# Mutations in an antibody Fv against a YhcH/YjgK/YiaL family protein

The starting design is an antibody Fv that sits on the strands and adjoining loops of a Muribaculaceae YhcH/YjgK/YiaL family protein, mainly through its heavy chain (HC), with help from its light chain (LC). Nothing here has been made or tested; all structures and binding effects are computed.

Target: MIIGKLSDTQSVERLHPLFRDAFEWLRANAATAHVAGISPVVLKEGKLWANVETPQMKAREEQVLEVHRKYIDIHVPVDKVEVMGYLPTSSLKQVREAYDANRDIAFYTDAPMAYVTIQPGEFAIVTPEDAHAPIIGEGEVKKICVKVECGY

Starting design: VH: EVQLVESGGGLVQPGGSLRLSCAASGFTLLLYAIHWVRQAPGKGLEWVASIYQLQRSKSYADSVKGRFTISADTSKNTAYLQMNSLRAEDTAVYYCAREHGFSRYTYLEVYFDYWGQGTLVTVSS VL: DIQMTQSPSSLSASVGDRVTITCRASQSVSSRGVAWYQQKPGKAPKLLIYSTSKLASGVPSRFSGSRSGTDFTLTISSLQPEDFATYYCQQYYFGSGVTFGQGTKVELK

Folding the sequences together gives this model.
Amino acid sequence: MIIGKLSDTQSVERLHPLFRDAFEWLRANAATAHVAGISPVVLKEGKLWANVETPQMKAREEQVLEVHRKYIDIHVPVDKVEVMGYLPTSSLKQVREAYDANRDIAFYTDAPMAYVTIQPGEFAIVTPEDAHAPIIGEGEVKKICVKVECGY
Amino acid sequence: EVQLVESGGGLVQPGGSLRLSCAASGFTLLLYAIHWVRQAPGKGLEWVASIYQLQRSKSYADSVKGRFTISADTSKNTAYLQMNSLRAEDTAVYYCAREHGFSRYTYLEVYFDYWGQGTLVTVSS
Amino acid sequence: DIQMTQSPSSLSASVGDRVTITCRASQSVSSRGVAWYQQKPGKAPKLLIYSTSKLASGVPSRFSGSRSGTDFTLTISSLQPEDFATYYCQQYYFGSGVTFGQGTKVELK
């Protein structure tokens, strides 16, 4: 899991061929994306898109870990703080919903080993090796989640 | 207005092939899963196949696996079902159905909010 | 795979009757449970209920759904003339596919 600022992504952009496109779009559009009311925003069909939503956040105890196999996530809260739980995927033991290849997701009831705080203007990158419990907090959050096809 | 219109049904001999089309309007096909569901005369509903286009994932019922292929052409907003090696038990009305769009932050659920009117496929013995 | 068994296979009822249709899963299903569809002769199925108990848009409040374990129930509190149809339950599990019940035909007595 990598956490950083949208204004400071030069090193992170070297980690994946599509990250430059993702972070350029996020810097240009994250603040205003919810005004258009379009979701998802497809940047490259099957490879790169942005989910633009305003979910109701959950209590820490309510939120479960999720994991992906085909896509990397870039999580960006827009208007308030998001708390995210973390556990390495290799540490998962307690399946709630088995992997669904159609939606590229599985759910687990394991306890996170850590919780991180993501501020507006910041991001969290999670890969298939990073189980995560997103949208922990109170009320609604304007949120963007960019999906990036796993390279190599 | 969301609409799904099937076409391409007809009479075909056992062992033959047929391609069904599902023309979508009122929504962007790329953003939704499309399913094929069939109903033999006087029988219940049977799920046949699904396509999830963003994730590039396809699934098939065991009864059709290896014989049927689901596909989509996003530039034409149309899904397809290629049916090969047809058998008498494939005789049915074939519906295309749109899976409900859901928030990324809710649990997975599959139900079909819009259906086409169906197209009849008859495989004569 | 999960089999969905509906009961009864058919029933006869009068306008105004309370009608109950059950659907039993052969094993545990998704935590969201099942959807219910109405189908009239020569027509496509129409969504009535999703997530076990939530009414689809435009569906009258006389329709309701409930769950007890692996048993799912569709109830029509006061049957209307337009409700004579065949009803199907439907589940989804593990991304392996969709399963429908065999249907329940509701006929005018």

Numbering is sequential along each chain. CDR-H1 lies against target P40, V42 and E45, while CDR-H2 spans target W49, Y71, N102 and E149. CDR-H3 reaches target N51, E53, R103 and F107, and CDR-L3 meets target A98 and D100.

Design 1. HC R104I replaces an arginine that forms salt bridges with target E66 and D73, and HC Y105R a tyrosine lying against target E53, P55 and I135. Introducing them gives a large predicted decline in binding. HC R105 picks up E66 but sits near the like-charged target K143, and HC S103 and position 104 lose their hydrogen bonds to target E53. Either change could contribute.

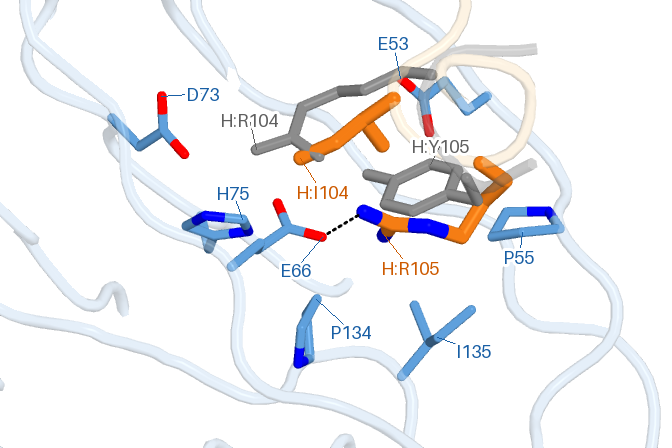
HC R104I and Y105R, with old side chains gray, new ones orange and target residues, including E53, P55, E66 and D73, blue. In every panel, a dashed line is a polar contact in that particular model; the discussion ignores those that don't recur across predictions.

Design 2. HC L30H, S59Q and L108D alter, respectively, a contact with target V42 and E45, a hydrogen bond to target N102 and a glancing contact with target R103. With these in place, the Fv is predicted to fall far short of the best design so far. No reliable pose emerges, so the cause is unresolved.

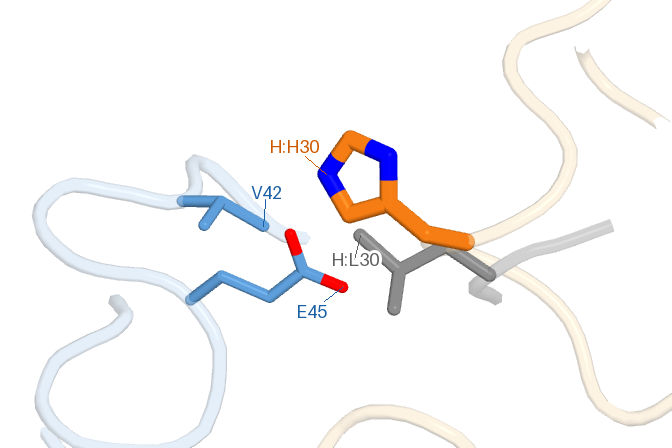
HC L30H with target V42 and E45.

Design 3. HC L30I reshapes the leucine against target V42 and E45, and HC E99D shortens the acid paired with target R103. Predicted binding deteriorates sharply. The salt bridge survives, but HC I30 misses V42, and HC S103 and R104 lose their hydrogen bonds to target E53. Even conservative changes may displace CDR-H3.

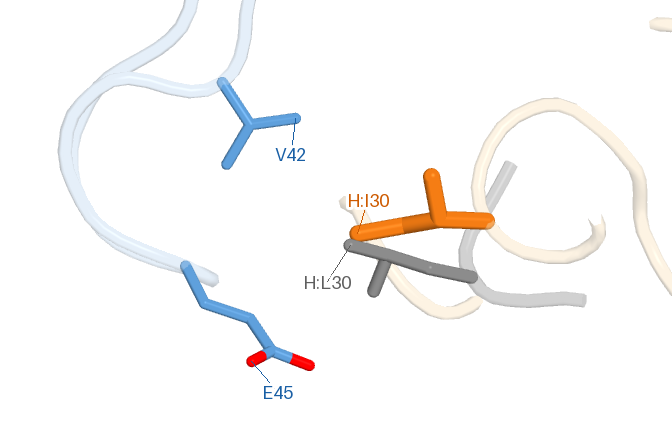
HC L30I with target V42 and E45.

Design 4. HC F102Y changes a ring that grazes target R103, and LC F94L one resting on target A98. Incorporating both is expected to raise affinity, and they are carried forward. HC Y102 brushes target N51, while LC L94 lies against target D100. Leucine may suit that loop better, though neither mutation is isolated.

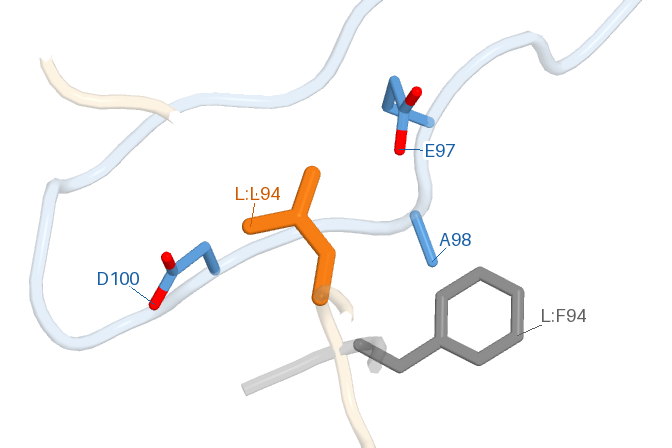
LC F94L with target E97, A98 and D100.

Design 5. HC L31V shortens a residue on target P40, and HC Y52R replaces a ring against target N102. The predicted verdict is reduced binding. HC V31 still reaches P40, but HC R52 brings a positive charge beside target R103, making repulsion a plausible cause.

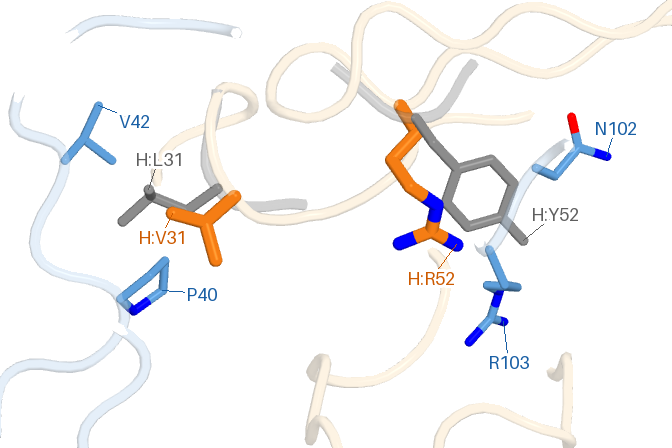
HC Y52R and L31V with target P40, V42, N102 and R103.

Design 6. HC L54A trims a leucine against target P40 and W49, and LC S31K replaces a hydrogen-bond partner of target E97. Following these mutations, the modelled complex is much less stable. HC A54 no longer reaches P40, LC K31 only skims target R96, and CDR-H3 loses hydrogen bonds to target E53. Lost nonpolar packing and lost polar contacts may both matter.

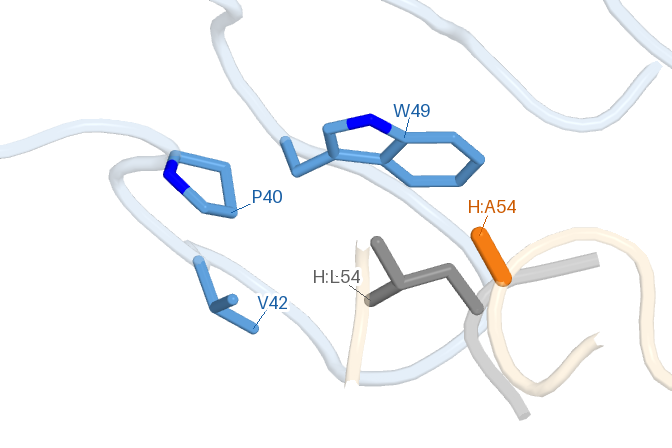
HC L54A with target P40, V42 and W49.

Design 7. HC Y52N and K58T change residues beside target N102, the first in close contact and the second marginal. Introducing them brings a steep predicted drop in binding. Both new residues only graze N102, and the hydrogen bonds from HC S59 to target N102 and from HC L54 to target Y71 disappear, suggesting that CDR-H2 loosens.

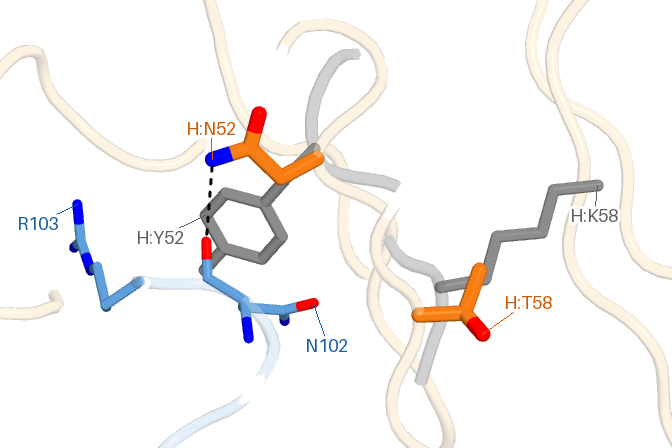
HC Y52N and K58T with target N102 and R103.

Design 8. HC Q55G removes the side chain of a residue whose backbone hydrogen-bonds to target K70. With it in place, the Fv is predicted to perform far below the best design so far. That bond remains, but HC Y52 leaves target N102 and HC L54 loses its bond to target Y71. Glycine may make the loop too flexible.

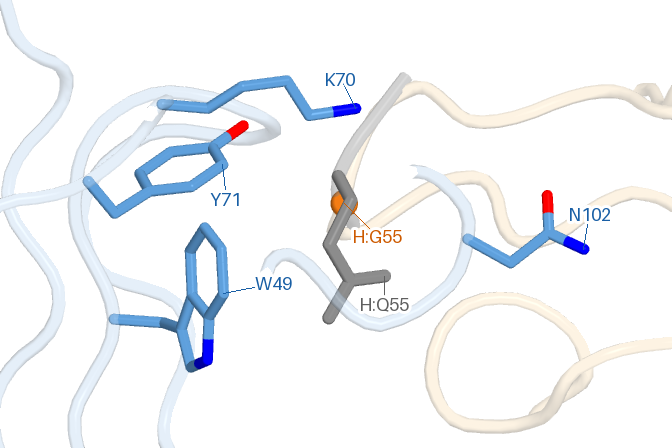
HC Q55G with target W49, K70, Y71 and N102.

Design 9. HC R104Q replaces the arginine that pairs with target E66 and D73 and hydrogen-bonds to target H68, close to target K147. Predicted binding improves, and the mutation is carried forward. HC Q104 gives up those side-chain bonds but hydrogen-bonds to target N51, keeping its backbone bond to E53 and its contact with C145. A neutral amide probably suits this site of mixed charge, avoiding K147 while offering hydrogen bonds that the isoleucine side chain of design 1 cannot.

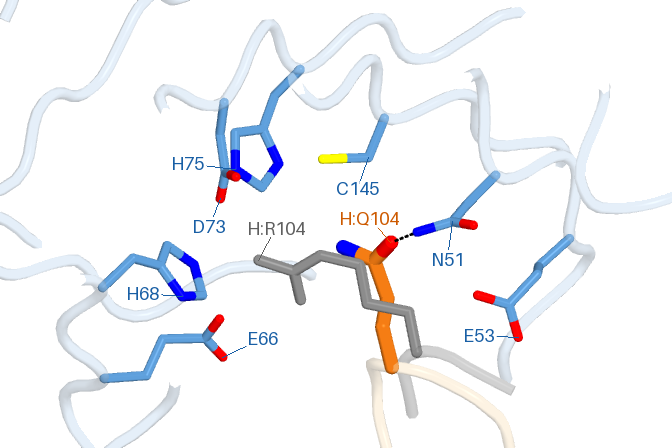
HC R104Q with target N51, E53, E66, D73 and C145.

Design 10. HC S57G removes a hydroxyl bonded to target N102, and LC R32K changes the base paired with target E97. Incorporating them is expected to reduce affinity. HC G57 makes only fleeting contacts, and LC K32 has no stable partner. Lysine may lack the reach of arginine, although either lost bond could explain the result.

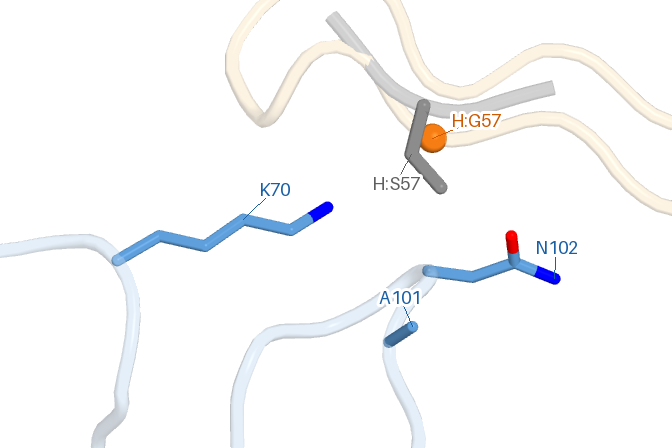
HC S57G with target K70, A101 and N102.

Design 11. HC Q55G, at target K70 and Y71, joins the reversions HC Y102F, at target R103, and LC L94F, at target A98 and D100. The predicted verdict is greatly reduced binding. Both phenylalanines keep their contacts, but HC G55 leaves Y71 and HC S59 loses target N102. Design 8 makes the glycine a likely contributor.

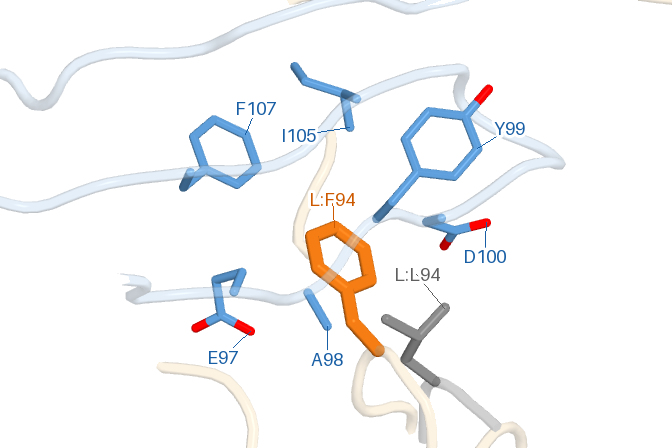
LC L94F with target E97, A98, Y99 and D100.

Design 12. HC Y107P replaces a ring against target V64, R96 and F107. Following this mutation, the modelled complex is about equally stable, so the best design so far stands. HC P107 rests on target I105 and F107 and forms a backbone hydrogen bond to R103, apparently offsetting the lost contacts.

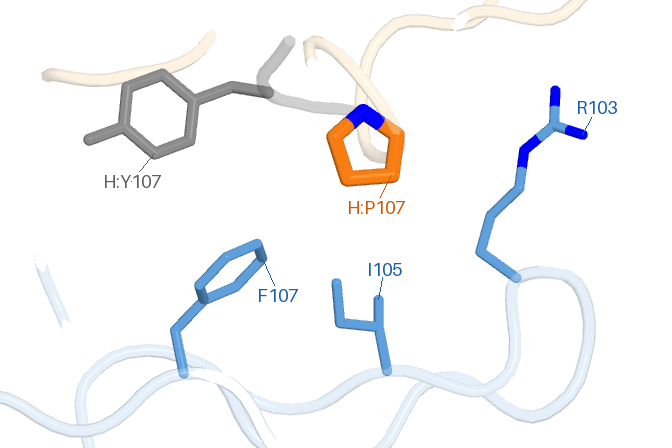
HC Y107P with target R103, I105 and F107, the old binder overlaid on the new pose.

Design 13. HC L54T alters the contact with target P40 and W49, while HC S57L and S103N replace serines bonded to target N102 and E53, respectively. Introducing them gives a large predicted decline in binding. The Fv cannot be placed reliably, which leaves the individual effects unknown.

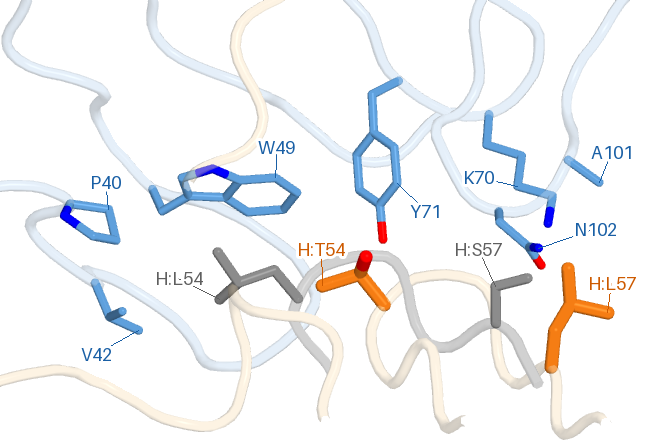
HC L54T and S57L with target P40, W49, Y71 and N102.

Design 14. HC Y52N removes a ring against target N102 and R103, HC G101Q adds a side chain where there is no lasting contact, and HC Y107P replaces the ring at target V64, R96 and F107. With these in place, the Fv is predicted to outbind the best design so far, and all are retained. HC N52 has no stable contact, HC Q101 hydrogen-bonds to the backbone of target S39, and HC P107 rests on target I105 and F107. The S39 bond may help, since Y107P alone is roughly neutral and Y52N also occurs in the much weaker-ranked design 7, but its effect is not isolated.

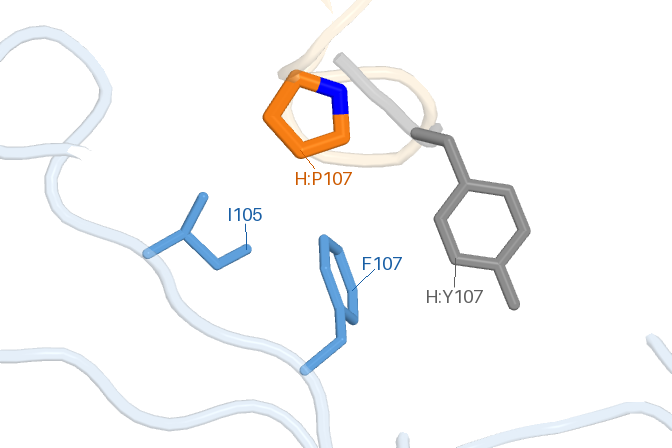
HC Y107P with target I105 and F107, the old binder overlaid on the new pose.

Design 14 is the best overall, with a confidently modelled interface and far better predicted binding than the start. It carries HC Y52N, G101Q, F102Y, R104Q and Y107P, plus LC F94L.

Final design: VH: EVQLVESGGGLVQPGGSLRLSCAASGFTLLLYAIHWVRQAPGKGLEWVASINQLQRSKSYADSVKGRFTISADTSKNTAYLQMNSLRAEDTAVYYCAREHQYSQYTPLEVYFDYWGQGTLVTVSS VL: DIQMTQSPSSLSASVGDRVTITCRASQSVSSRGVAWYQQKPGKAPKLLIYSTSKLASGVPSRFSGSRSGTDFTLTISSLQPEDFATYYCQQYYLGSGVTFGQGTKVELK

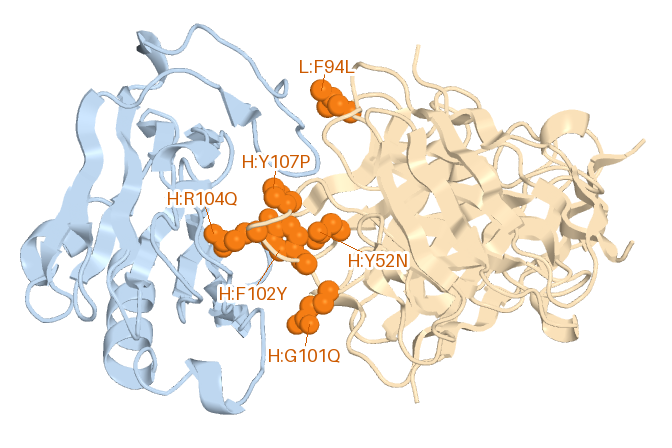
The final complex, with the target pale blue, the Fv pale orange and side chains that differ from the start as orange spheres.

For this target, the predictions favor nonpolar packing flanked by well-placed polar groups. Leucines at HC 30, 31 and 54 cover target P40, V42 and W49, HC Y105 lies over target P55 and I135, and proline or tyrosine at HC 107 meets target F107. The clearest preference is for glutamine over arginine at HC 104, which joins HC S103 in hydrogen-bonding the target's N51–E53 strand. HC Q101 at target S39, HC Y102 and LC L94 are favored only as parts of combinations. Opposite charges pair HC R56 with target E149, HC E99 with target R103 and LC R32 with target E97, while LC S31 and Y92 hydrogen-bond to target E97 and D100.

The predictions argue most directly against glycine at HC 55. Less certainly, they disfavor a smaller residue at HC 54, added positive charge near target R103 or K143, and changes that break the CDR-H3 hydrogen bonds to target E53.